The starting design is an antibody Fv that sits against the loops and neighbouring strands of its target, a peptidase S24/S26A/S26B/S26C domain-containing protein from Ktedonobacteraceae. Every structure and outcome here is computed, and nothing rests on a binding experiment.

Target sequence: MGCPFIGEVGGGFPSPAEGWRERALDISELLQDHREATFYMVVWGDSMQGAGIADGDLVVVDRALEAQNESIIIALVNDGFLVKRYTQREDGAVILYSAHPRFPPLPIMPQATFEVWGVVTYVVRSLRPGSSLRARLQRWGRREEP

Starting design: VH: QVQLQESGPGLVKPSETLSLTCTVSGFLGDTHYWHWVRQAPGKGLEWLGVIDIVGLDDYNTPFTSRLTISVDTSKNQFSLKLSSVTAADTAVYYCARDHLYVIEHWGQGTLVTVSS VL: EIVLTQSPDFQSVTPKEKVTITCRASQSVVGFLHWYQQKPDQSPKLLIKHADELMSGIPSRFSGSGSGTDFTLTINSLEAEDAATYYCQQTAGLPWTFGQGTKLEIK

Residues are numbered sequentially along each chain. Antibody residues are marked VH or VL, and unmarked ones belong to the target.

The Fv gathers around the proline-rich target loop from Ala99 to Pro107. VH Tyr33, Val50 and Leu56 surround its Pro101, VH Tyr101 hydrogen-bonds to its backbone, and VL Phe32 lies against Pro105, Pro107 and nearby Ile95. Salt bridges join VH Asp30 to Arg85 and VL Asp52 to Arg89. Each candidate is made from, and compared with, the best design so far, called the parent sequence.

## Candidate 1: VH Y33Q

VH Y33Q is predicted to bind far better and becomes the parent sequence. The tyrosine, in CDR-H1, rests against His100 and Pro101 and hydrogen-bonds to the His100 backbone, whereas glutamine keeps only the Pro101 contact. Lost contacts do not explain a gain, but a slimmer, flexible polar side chain may fit more easily beside this loop.

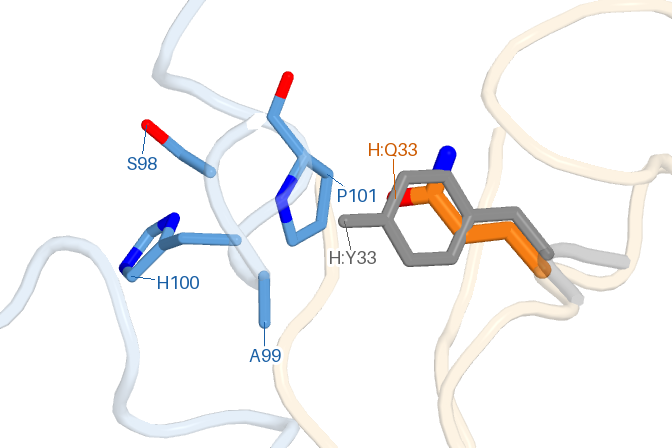
VH Y33Q beside target Ala99, His100 and Pro101, with the old side chain in gray, the new one in orange and target residues in blue. In every panel, a dashed line is a polar contact in that particular model; the text goes by what most predictions agree on, which may be fewer bonds.

## Candidate 2: VH D57Y+Y101H

With VH D57Y+Y101H, predicted affinity increases, and both mutations carry forward. In CDR-H2, VH position 57 gives up its salt bridge to Arg102 but keeps a backbone hydrogen bond to it. In CDR-H3, the smaller histidine stays against Tyr97, without the tyrosine's packing on Pro104 and Pro105 or its hydrogen bonds to the backbone of His100 and Phe103. Elsewhere, VL Glu53 gains a salt bridge to Arg89. Neither mutation is tested alone, so neither can take the credit.

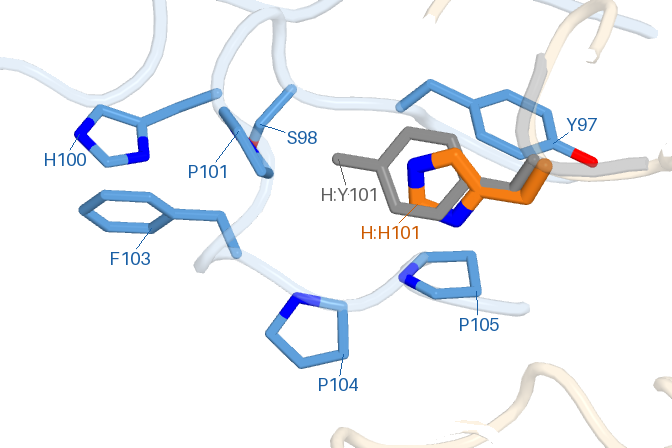
VH Y101H with target Tyr97, His100, Phe103, Pro104 and Pro105.

## Candidate 3: VH D52E+L56F

The CDR-H2 pair VH D52E+L56F ranks far worse and is dropped. VH Asp52 only grazes Gly50, Ala99 and Pro101, while the longer glutamate presses on Pro101. The phenylalanine meets Gln49, His100 and Pro101, just as the leucine does. Both mutations add bulk beside the same proline, so crowding is plausible, though either could be responsible.

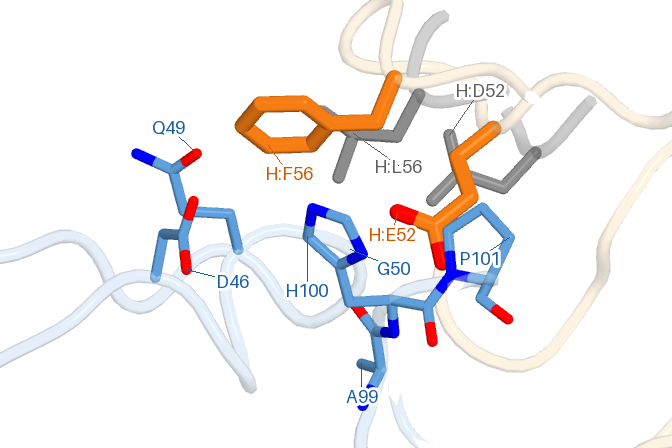
VH D52E+L56F with target Gln49, Gly50, Ala99, His100 and Pro101.

## Candidate 4: VH I53K + VL E53W

VH I53K + VL E53W leaves predicted affinity about the same, and the parent sequence stands. The lysine loses the isoleucine's faint contact with Gly50. The tryptophan cannot form the glutamate's salt bridge and merely brushes Arg89. Unless the effects cancel, that bridge seems dispensable, perhaps because VL Asp52 also pairs with Arg89.

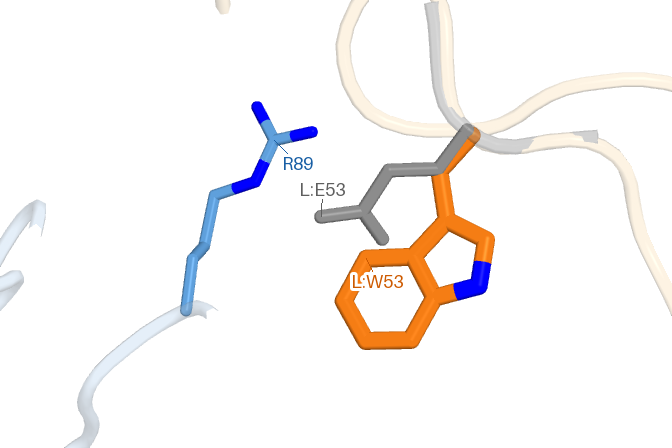
VL E53W beside target Arg89.

## Candidate 5: VH Q33I+I53N

Predicted affinity decreases sharply with VH Q33I+I53N, which is not kept. The new isoleucine touches Ala99 and His100 as well as Pro101, and the asparagine lies loosely by Gln49 and Gly50. Their neighbours rearrange: VH Asp52 meets His100, VH Val54 takes over Gln49 from VH Leu56, and that leucine gains a backbone hydrogen bond to His100. Meanwhile, VH Asp30 loses its packing on Ala51, as does VH Thr31 on Arg85. The added contacts may therefore come at the cost of unseating CDR-H1.

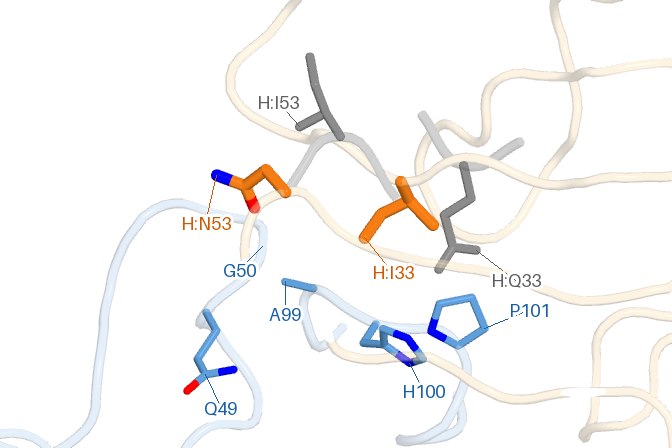
VH Q33I+I53N with target Gln49, Gly50, Ala99, His100 and Pro101.

## Candidate 6: VH W34L+Y57D+D58A + VL V30Y

VH W34L+Y57D+D58A + VL V30Y ranks better and is the new parent sequence. The restored VH Asp57 regains its salt bridge to Arg102, while alanine at VH 58 gives up an aspartate's packing and salt bridge with that same arginine. In effect, the charge partner moves one position along CDR-H2. VH position 34 has no lasting target contact before or after, and VL Tyr30 covers Pro107 as the valine does. The gain cannot be assigned to any one mutation.

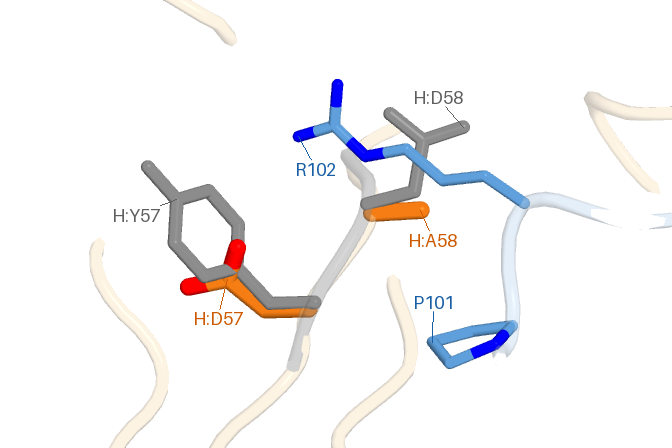
VH Y57D+D58A beside target Pro101 and Arg102.

## Candidate 7: VH D57S + VL F32Y+H50G+L94P

VH D57S + VL F32Y+H50G+L94P is predicted to bind far worse, so the parent sequence stays. Arg102 loses both its salt bridge to VH Asp57 and most of its contact with VL position 94. VL Tyr32 keeps the phenylalanine's partners but brings a hydroxyl to a nonpolar patch. VL Gly50 replaces the histidine's light contacts with a backbone hydrogen bond to Arg89, the VL Glu53 bridge disappears, and VH Ala58 settles on Pro101. A looser hold on Arg102 is one possible cause among several.

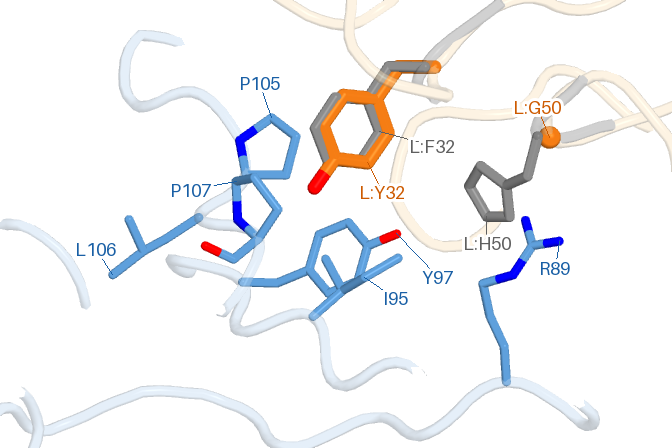
VL F32Y+H50G with target Arg89, Ile95, Tyr97, Pro105 and Pro107.

## Candidate 8: VL Y30V

The reversion VL Y30V ranks about level with the parent sequence, which keeps its tyrosine. Either side chain rests on Pro107, so this CDR-L1 position appears not to need a ring. This also suggests that the gain in candidate 6 comes mainly from among its VH mutations.

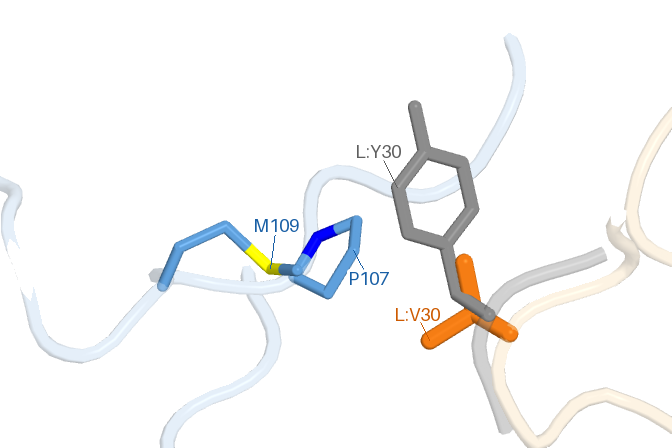
VL Y30V near target Pro107 and Met109.

## Candidate 9: VH D30Y

VH D30Y is predicted to bind worse and is set aside. The aspartate touches Ala51 and pairs with Arg85, while the tyrosine lies on Gly50 and Ala51 but has no charge to offer. The extra packing apparently does not repay the lost salt bridge.

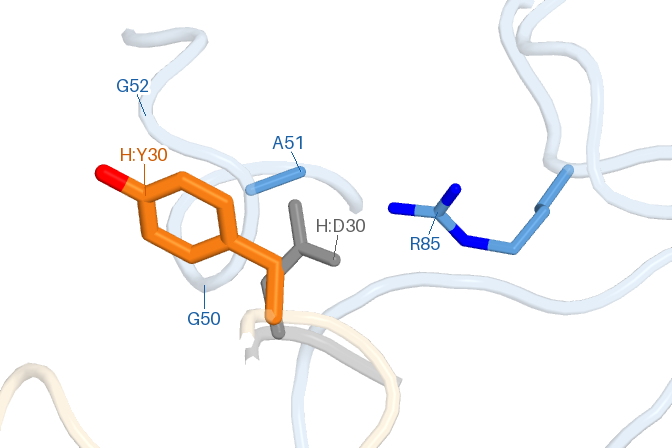
VH D30Y with target Gly50, Ala51 and Arg85.

## Candidate 10: VH D52R

VH D52R ranks far worse and is discarded. The aspartate sits just within reach of Gly50, Ala99 and Pro101, but the arginine variant cannot be placed reliably on the target, so its contacts are unknown. Arginine may be too long for the space, and it also reverses the charge.

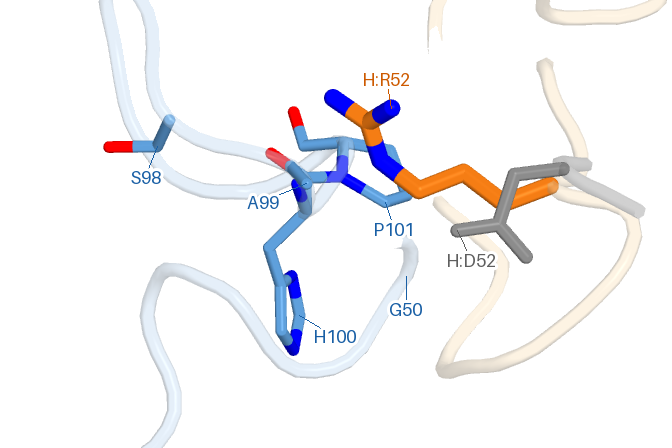
VH D52R, overlaid on the pose of the parent sequence, near target Gly50, Ala99 and Pro101.

## Candidate 11: VH D57S+L100R + VL Y30H+T91I

For VH D57S+L100R + VL Y30H+T91I, predicted affinity decreases greatly, and none of the mutations is retained. VH Arg100 keeps the leucine's packing on Glu70 and Tyr97, adding a salt bridge to Glu70 and a hydrogen bond to Thr87. However, VH His99 loses its own hydrogen bond to Glu70, and VH Ser57 keeps neither the bridge nor the backbone bond to Arg102. VL His30 stays on Pro107, VL Ile91 skims Pro104 and Pro105, and VH Asp52 now leans on Pro101. The cause is not isolated, but a new salt bridge clearly does not ensure a better rank.

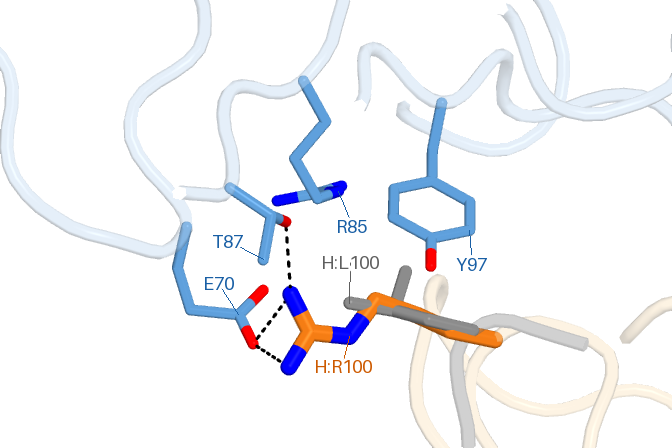
VH L100R with target Glu70, Arg85, Thr87 and Tyr97.

## Candidate 12: VH D52E + VL Y30W+D52G+E53R

VH D52E + VL Y30W+D52G+E53R is predicted to bind much worse and goes no further. No trustworthy model of the complex emerges, leaving only the old contacts to reason from. The mutations remove the acidic partners of Arg89, put a positive charge in place of one, and enlarge the ring beside Pro107. They also lengthen VH position 52, as in candidate 3. Any of these could contribute.

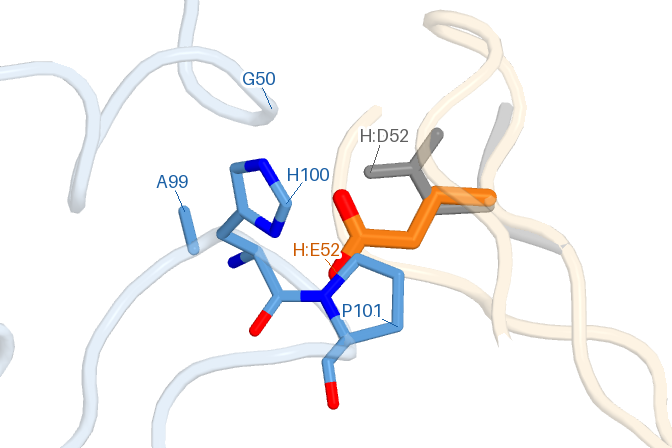
VH D52E, overlaid on the pose of the parent sequence, near target Gly50, Ala99, His100 and Pro101.

## Candidate 13: VL T91F

Predicted affinity is essentially unchanged by VL T91F, so the threonine stays. The ring turns a glancing CDR-L3 contact with Pro105 into close packing, while VH Val50 replaces VH Gln33 against Pro101. There seems to be room for bulk here, but no net reward.

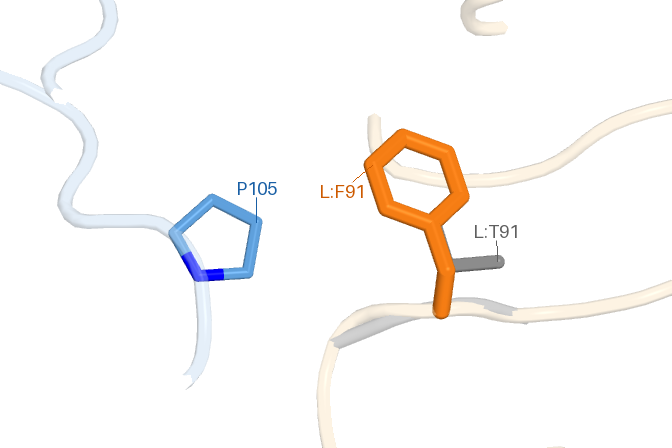
VL T91F beside target Pro105.

## Candidate 14: VH D52S + VL D52N

VH D52S + VL D52N ranks about the same and does not replace the parent sequence. The serine makes only slight contact with Pro101, which VH Val50 now packs against. The asparagine holds Arg89 by a hydrogen bond instead of a salt bridge. Neither charge appears essential, and at VH 52 the result fits the idea that a short side chain matters more than an acidic one.

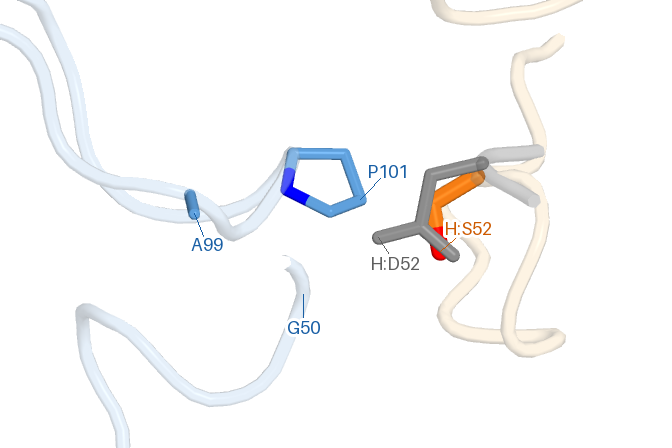
VH D52S with target Gly50, Ala99 and Pro101.

## Candidate 15: VL F32W

VL F32W is predicted to bind far worse, and the phenylalanine remains. Tryptophan still reaches Ile95, Pro105 and Pro107, but neighbouring VL Tyr30 loses its contact with Pro107. The larger ring probably disturbs the fit of CDR-L1 on this patch.

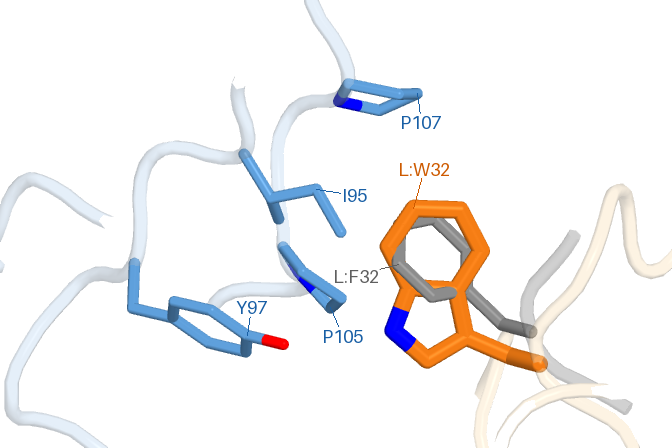
VL F32W with target Ile95, Tyr97, Pro105 and Pro107.

## The resulting design

Candidate 6 is the best overall and ranks far better than the start, with a confidently modelled interface. It differs from the starting design by VH Y33Q+W34L+D58A+Y101H + VL V30Y.

Final sequence: VH: QVQLQESGPGLVKPSETLSLTCTVSGFLGDTHQLHWVRQAPGKGLEWLGVIDIVGLDAYNTPFTSRLTISVDTSKNQFSLKLSSVTAADTAVYYCARDHLHVIEHWGQGTLVTVSS VL: EIVLTQSPDFQSVTPKEKVTITCRASQSVYGFLHWYQQKPDQSPKLLIKHADELMSGIPSRFSGSGSGTDFTLTINSLEAEDAATYYCQQTAGLPWTFGQGTKLEIK

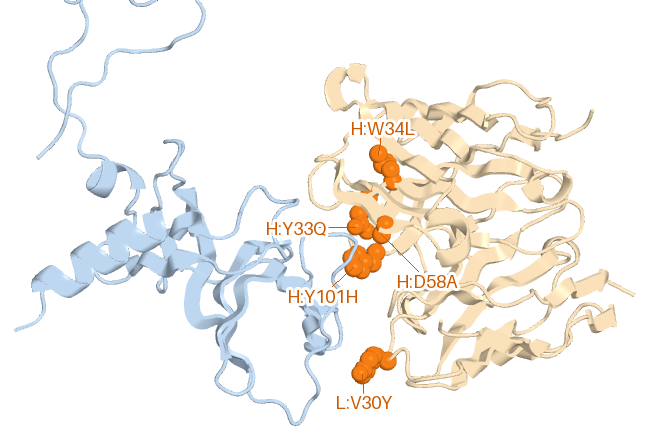
The whole final complex, with the target in pale blue, the Fv in pale orange and side chains that differ from the start as orange spheres.

The predictions favor a binder that fits closely around the target's proline-rich loop with moderately sized side chains. The clearest preferences are glutamine over tyrosine at VH 33, against Pro101, and phenylalanine over tryptophan at VL 32, against Ile95, Pro105 and Pro107. Leucines at VH 56, VH 100 and VL 94 add packing, VH His101 meets Tyr97 and, in this model, Pro105, and VH His99 hydrogen-bonds to Glu70, although none of these is varied alone.

Around this core, the favored design offers acidic partners to the target's arginines: VH Asp30 for Arg85, VH Asp57 for Arg102, and VL Asp52 and Glu53 for Arg89. The first has the most direct support, while either acid at Arg89 seems replaceable if the other remains. VL 30 accepts valine or tyrosine, and VL 91 threonine or phenylalanine. The predictions argue against lengthening VH 52 beyond a short residue such as aspartate or serine, enlarging VL Phe32, or trading the charge of VH Asp30 for aromatic packing.